# Reshaping a minibinder against ribonuclease HI

Our target was ribonuclease HI from Pseudomonas syringae pv. tomato, an enzyme that cleaves the RNA strand of RNA–DNA hybrids. The site spanned helices and loops bearing asparagines, aromatic rings and charged side chains, and the binder was a helical protein of 72 residues.

Target sequence: MSDSVELFTDGACKGNPGPGGWGALLVCKGVEKELWGGEANTTNNRMELTGAIRGLEELKRPCEVTLVTDSQYVMKGITEWMVNWKKRGWKTAAKEPVKNADLWQLLDEQVSRHTVKWQWVRGHIGHPGNERADQLANRGVDEVRGIKRA

Starting binder: SLDEMIDFFMRLNAEYNAAFRPSPAERAALRARARRSGGRSRAEQERNQRQNFREMVLSNEEAFLREYRRLQ

All structures and binding effects here came from model predictions, so experiments might tell a different story. Each candidate was made from, and compared with, the best design so far, which we will call the reference.

## Gln51→Leu

We began in the binder's third helix, where Gln51, resting against target Asn16, became leucine. The result was a predicted loss. No reliable pose emerged, so contacts could not explain it, and the starting design remained the reference.

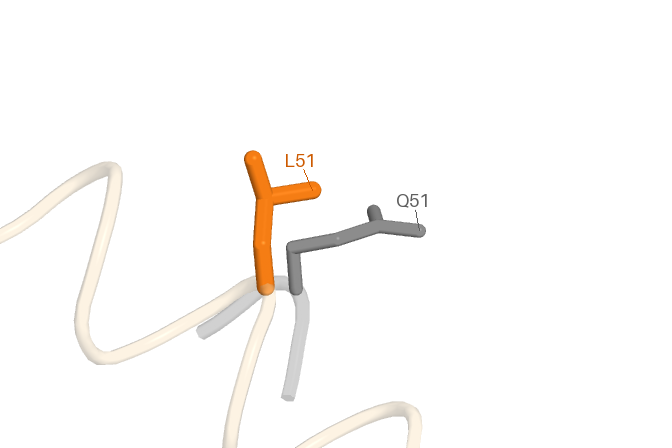
Gln51→Leu, with the old binder laid onto the new pose, the old side chain gray and the new one orange; target residues, blue in other close-ups, were too distant to draw. Each close-up shows one of several predicted models, with close polar atoms joined by dashes; the text follows the consensus of the predictions, so the two can differ.

## Ser59→Asn

Farther along that helix, Ser59 lay against target Trp81 and Trp85. Asparagine here was predicted to be advantageous, and this candidate became the reference.

Asn59 touched target Trp85, Val98 and Lys99, hydrogen bonding through its backbone to Trp85 and through its side chain to the backbone of Lys99. The amide's extra reach probably outweighed losses elsewhere, including binder Asn13's hydrogen bond to target Gln72.

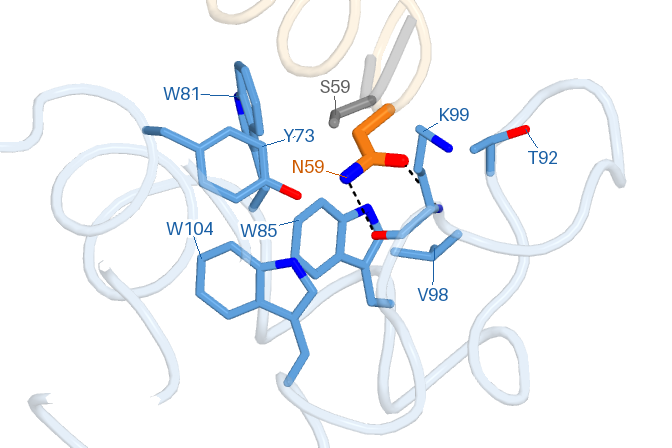
Ser59→Asn among target residues including Trp81, Trp85, Val98 and Lys99.

## Arg33→Ser and Asn52→Gln

Two binder residues changed together. Arg33, in the second helix, had hydrogen bonded to target His124 and formed a salt bridge with Asp134; Asn52, in the third, had engaged target Asn16, Asn44 and Asn45. A large predicted loss followed, with no dependable pose. Removing the charge or lengthening the amide could each have been responsible.

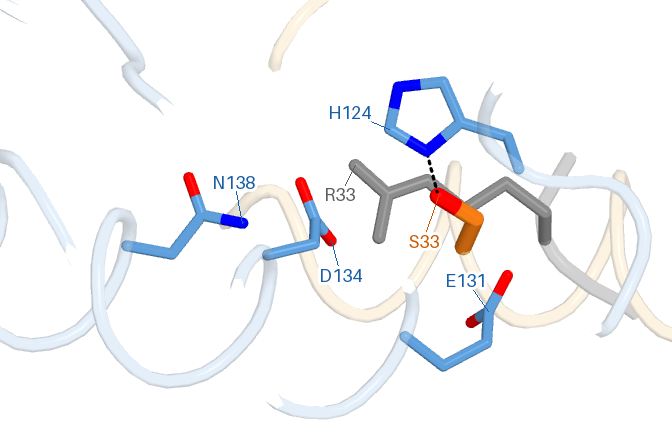
Arg33→Ser beside target His124, Glu131, Asp134 and Asn138.

## Phe9→Tyr and Arg27→Glu

Neither Phe9, in the binder's first helix, nor Arg27, in its second, touched the target steadily. With tyrosine and glutamate there, the candidate was expected to be a weaker binder. Its placement was uncertain, and the contacts offered no explanation.

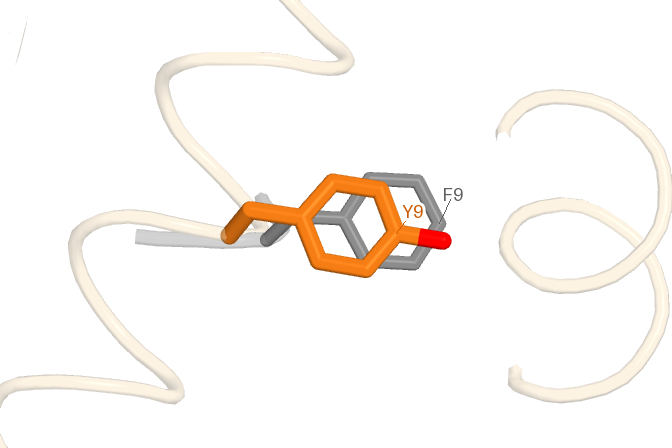
Phe9→Tyr, with no target residue near enough to draw.

## Asn17→Asp

In the binder's first helix, Asn17 hydrogen bonded to target Arg122. Changing it to aspartate brought a predicted gain, and the mutation was carried forward. The contact became a salt bridge, suggesting that a negative charge on a side chain of nearly the same shape suited the arginine better.

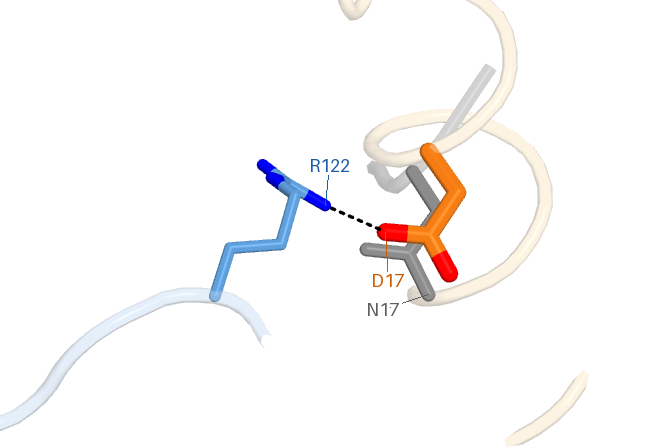
Asn17→Asp with target Arg122.

## Asn48→Ser

Asn48, in the binder's third helix, leaned on target Asn16 and bonded to it through the binder backbone. Serine was predicted to be damaging. It kept the backbone bond and added a side-chain hydrogen bond, but gave up the packing. Binder Asn52, Met56 and Asn59 also lost some packing, so the helix may have sat less snugly.

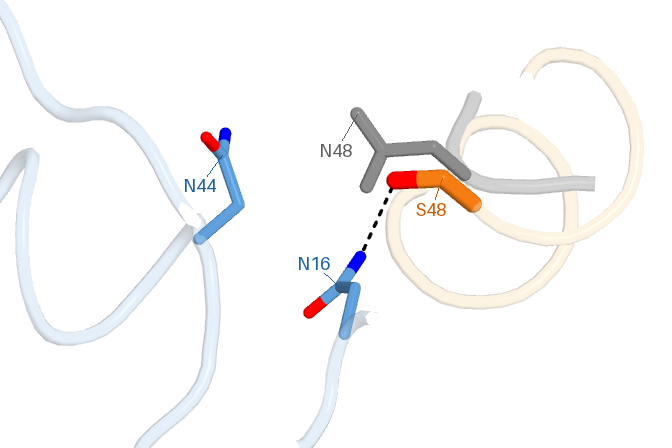
Asn48→Ser near target Asn16 and Asn44.

## Asn52→Leu

Next, leucine replaced binder Asn52, which had hydrogen bonded to target Asn16 and nestled against Asn44 and Asn45. This candidate was expected to be a much weaker binder and could not be placed confidently. Leucine has a similar size but no polar group, so it probably left the target's amides short of a partner.

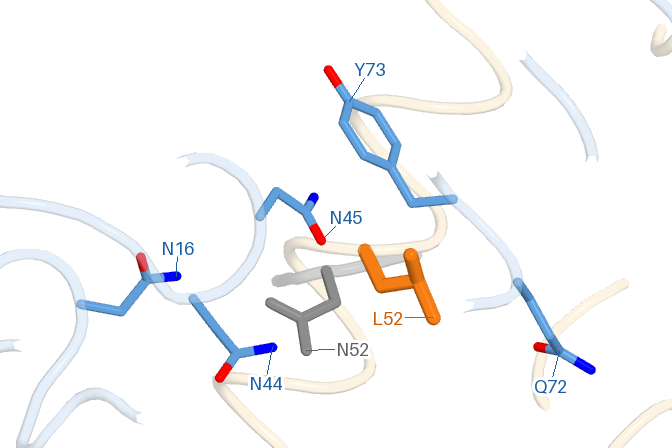
Asn52→Leu with target Asn16, Asn44, Asn45, Gln72 and Tyr73.

## Ala29→Phe and Arg40→Glu

Ala29, in the binder's second helix, touched target Ile125, while loop residue Arg40 sat near the like charge of target Lys14. Together, the mutations produced a predicted loss.

Phe29 spread across target Gly123, His124, Ile125 and Glu131, whereas Glu40 only grazed Gly15. Although other contacts appeared, binder Asp17 lost its salt bridge and Phe20 came away from target Arg122 and Ile125. The ring may have displaced these neighbours, but neither mutation was tested alone.

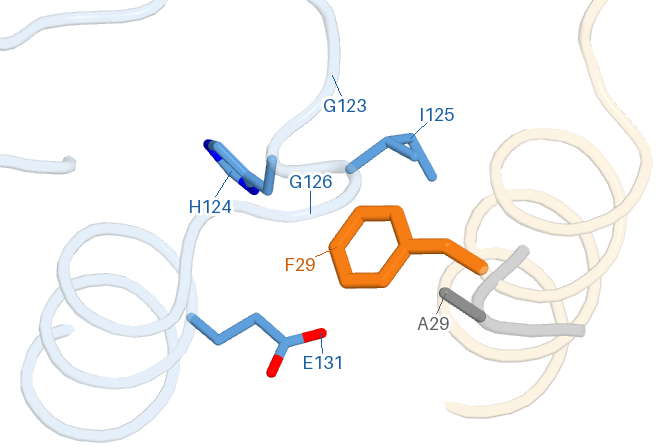
Ala29→Phe beside target Gly123, His124, Ile125, Gly126 and Glu131.

## Arg33→Gln

Binder Arg33, the partner of target His124 and Asp134, now changed alone. Glutamine was predicted to be damaging. It still touched His124, but the hydrogen bond and salt bridge disappeared. New contacts elsewhere with target Lys14 apparently could not make up for arginine's reach and charge.

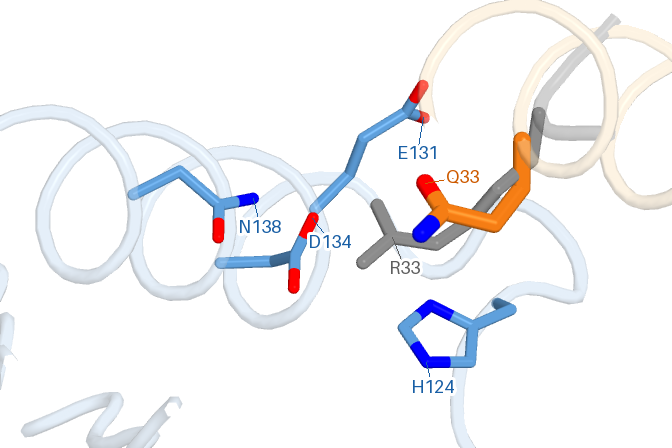
Arg33→Gln with target His124, Glu131, Asp134 and Asn138.

## Asn48→Ser and Met56→Asn

This candidate paired serine at binder position 48, beside target Asn16, with asparagine in place of Met56, which lay in the third helix against target Gln72, Tyr73, Lys76 and Trp81. The predicted loss was large, and no convincing pose remained. Serine alone had cost less, suggesting that a short, polar residue at 56 poorly suited that partly aromatic surface.

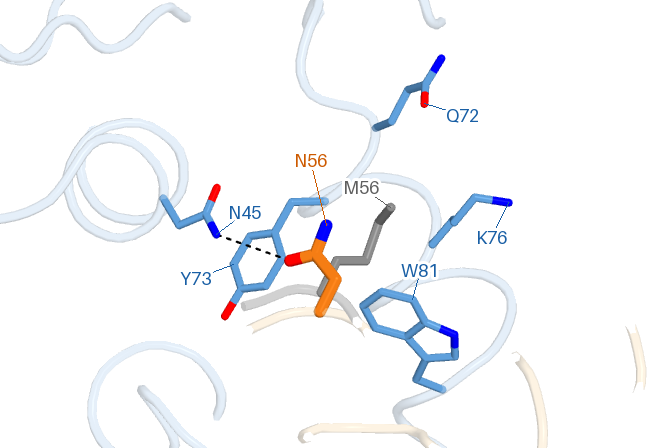
Met56→Asn among target Asn45, Gln72, Tyr73, Lys76 and Trp81.

## Ser37→Arg and Gln51→Phe

Ser37, in the binder's second helix, had no lasting target contact, and Gln51 by now only brushed target Asn16. The double mutant was expected to be a stronger binder and became the reference.

Arg37 found no steady partner, but Phe51 covered target Asn16, Pro17 and Thr43, and binder Glu55 gained a hydrogen bond to target Asn100. A flat ring might fit where branched leucine had not, although this pairing could not assign the credit.

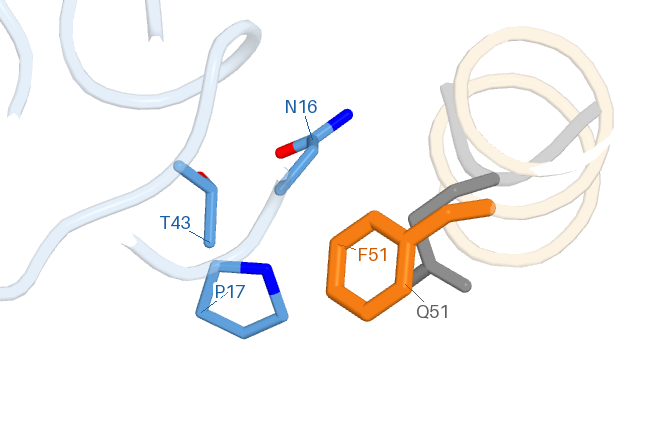
Gln51→Phe with target Asn16, Pro17 and Thr43.

## Met56→Ile and Phe64→Trp

Binder Met56 and fourth-helix Phe64 both touched target Trp81, with Met56 also reaching Gln72, Tyr73 and Lys76. Exchanging them for isoleucine and tryptophan was predicted to be severely damaging. Without a trustworthy pose, we could only suspect that branching at 56, bulk at 64, or both had spoiled the fit.

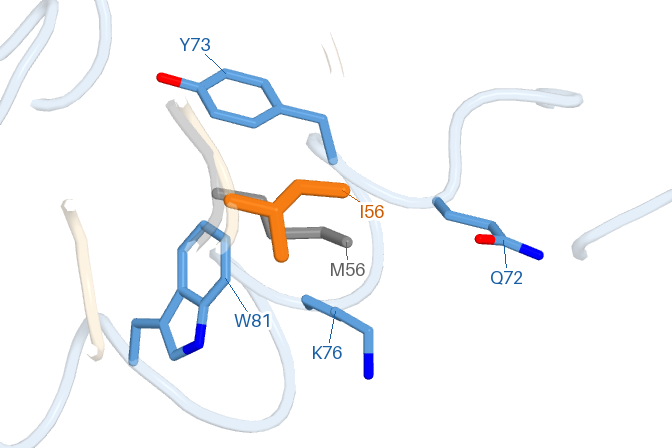
Met56→Ile beside target Gln72, Tyr73, Lys76 and Trp81.

## Glu26→Val and Met56→Ile

Isoleucine again replaced binder Met56 at the patch around target Trp81, while valine replaced second-helix Glu26, which touched target Ile125. The outcome was a large predicted loss with no settled pose. The shared mutation cast suspicion on isoleucine, which lacks methionine's flexible reach, though it was never tried alone.

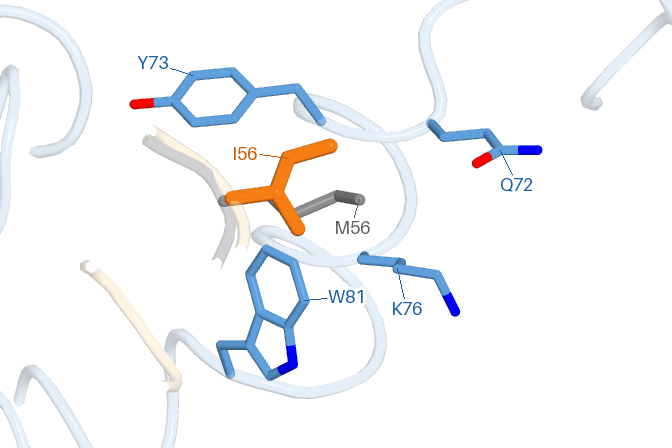
Met56→Ile in this candidate, with target Gln72, Tyr73, Lys76 and Trp81.

## Gln49→Arg

Gln49, in the binder's third helix, had no steady partner on the target. Arginine was predicted to be tolerated, with no clear change, and the reference stayed. Arg49 found no partner either. Elsewhere, changes seemed to cancel: binder Arg33 gained salt bridges to target Asp10 and Asp70, for example, while binder Arg36 lost its bridge to Glu131.

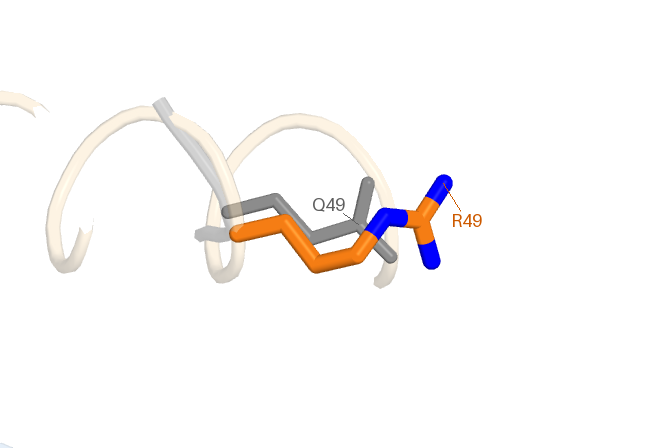
Gln49→Arg, with no target residue within drawing distance.

## Met5→Leu and Phe51→Gln

Leucine replaced Met5, a first-helix residue without steady target contact, and binder Phe51, lying on target Asn16, Pro17 and Thr43, returned to glutamine. This candidate was expected to bind more weakly. Gln51 scarcely reached Asn16, and losses elsewhere included binder Glu55's bond to target Asn100. That supported a role for the ring, although Leu5 might have contributed.

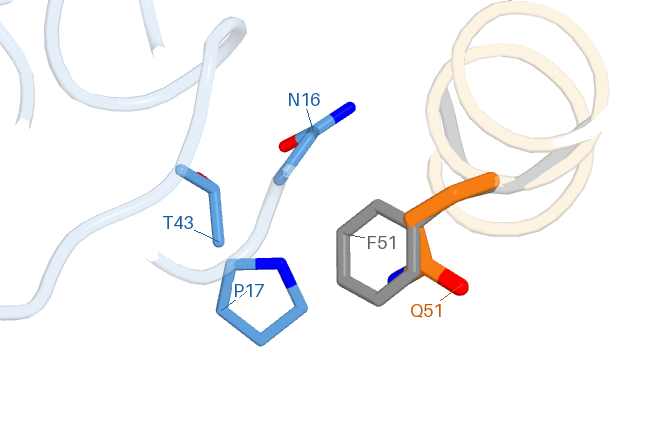
Phe51→Gln near target Asn16, Pro17 and Thr43.

## Gln49→Arg and Asn52→Asp

Arginine at the noncontacting binder position 49 now came with aspartate in place of Asn52, which hydrogen bonded to target Asn16, Asn44 and Asn45. The pair gave a predicted gain, and both entered the reference.

Arg49 still lacked a steady partner, and Asp52 kept the same contacts. Since Arg49 alone had been neutral, aspartate was the likelier cause. The unchanged contacts did not say why, but a carboxylate may accept stronger hydrogen bonds from those amides.

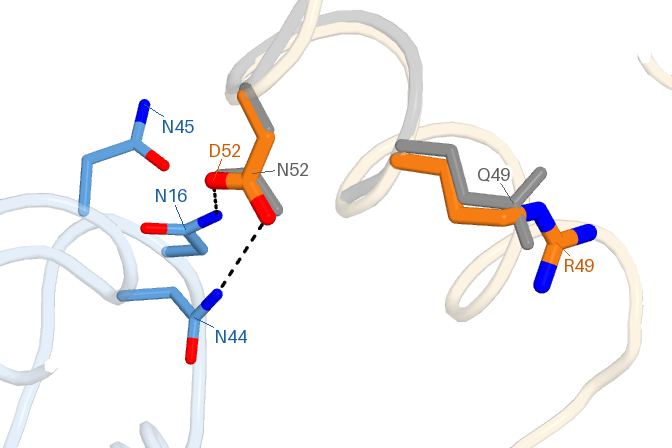
Asn52→Asp and Gln49→Arg, with target Asn16, Asn44 and Asn45.

## Asn59→Tyr

Binder Asn59 sat among target Trp81, Trp85, Val98 and Lys99, bonding to the lysine's backbone. With tyrosine there, the candidate was expected to be a far weaker binder. No reliable pose was found; the ring was probably too large for the space and unable to reproduce the amide's hydrogen bond.

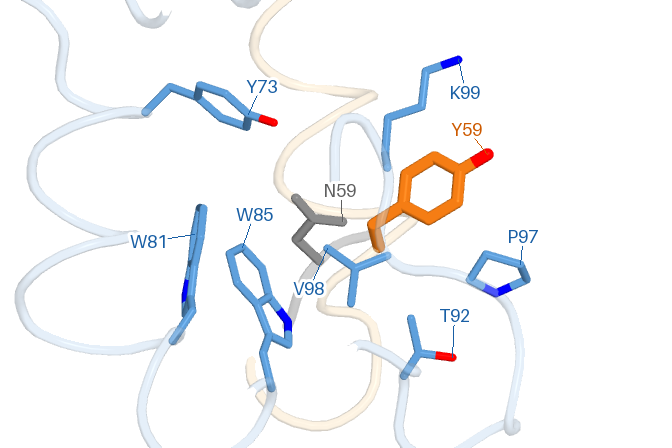
Asn59→Tyr among target residues including Trp81, Trp85, Val98 and Lys99.

## Arg37→Ser

In the current reference, binder Arg37 hydrogen bonded to target Asn138. Restoring serine left predicted binding about the same, and the reference kept arginine. That bond vanished, as did binder Arg40's bond to the backbone of target Cys13. Both seemed dispensable, which pointed to Phe51 as the source of the earlier joint gain.

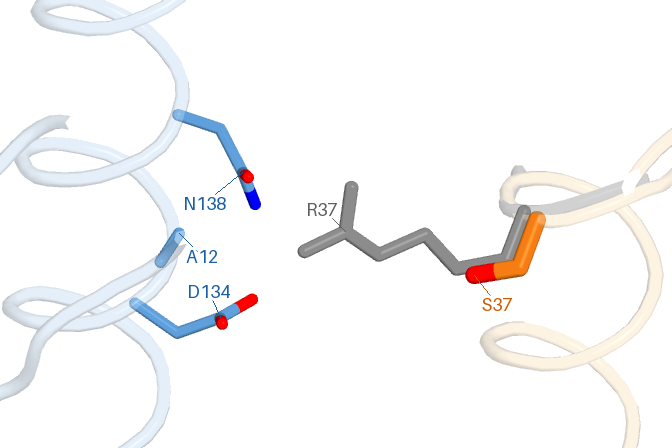
Arg37→Ser with target Ala12, Asp134 and Asn138.

## Phe20→Trp

Phe20, in a binder loop, rested on target Arg122 and Ile125. Tryptophan was predicted to be tolerated without clear benefit and was not adopted. It touched the same residues. Gains elsewhere, such as binder Tyr16 meeting Arg122, may have been offset by losses such as binder Glu55's bond to target Asn100.

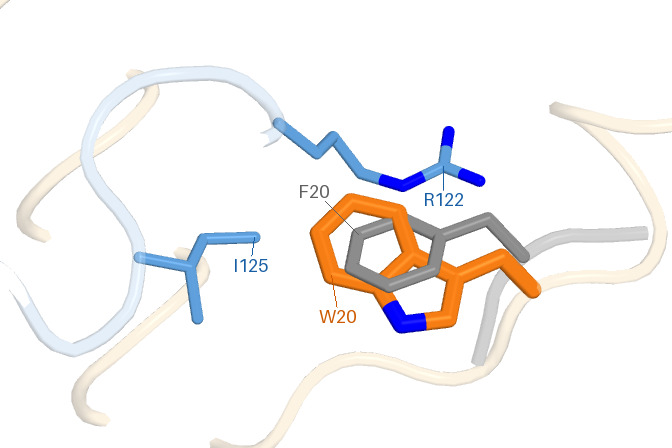
Phe20→Trp beside target Arg122 and Ile125.

## The mutations carried forward

The best design combined Asn17→Asp, Ser37→Arg, Gln49→Arg, Gln51→Phe, Asn52→Asp and Ser59→Asn. It was expected to be a much stronger binder than the starting design, although confidence in its modelled interface was moderate.

Final binder: SLDEMIDFFMRLNAEYDAAFRPSPAERAALRARARRRGGRSRAEQERNRRFDFREMVLNNEEAFLREYRRLQ

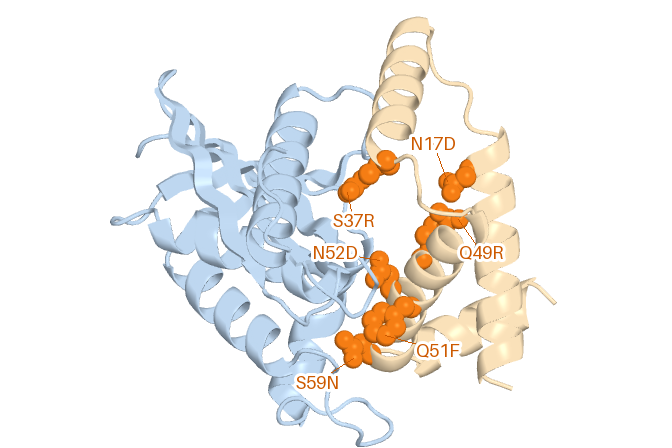
The whole final complex, with the target pale blue, the binder pale orange and side chains that differ from the start as orange spheres.

## What this target wanted from a binder

The predictions favored a closely fitted third helix. At binder position 52, aspartate best suited the target's cluster of Asn16, Asn44 and Asn45. At 51, the evidence pointed to an aromatic ring over target Asn16, Pro17 and Thr43. Asparagine was preferred at 48 for its apparent packing, and at 59, where it reached the backbone of target Lys99. Flexible methionine remained the choice at 56, against target Tyr73 and Trp81, though its replacements were only tried alongside other mutations.

Across the rest of the site, the predictions favored complementary charges, with binder Asp17 facing target Arg122 and binder Arg33 reaching target His124 and Asp134. Either phenylalanine or tryptophan served at binder position 20, and the arginines at 37 and 49 appeared optional.

The predictions argued against leucine at 51 or 52, tyrosine at 59, serine at 48, shorter neutral residues at 33 and, probably, branched or short polar residues at 56. They also cautioned against adding contacts at one spot while giving up those around target Arg122 and Ile125.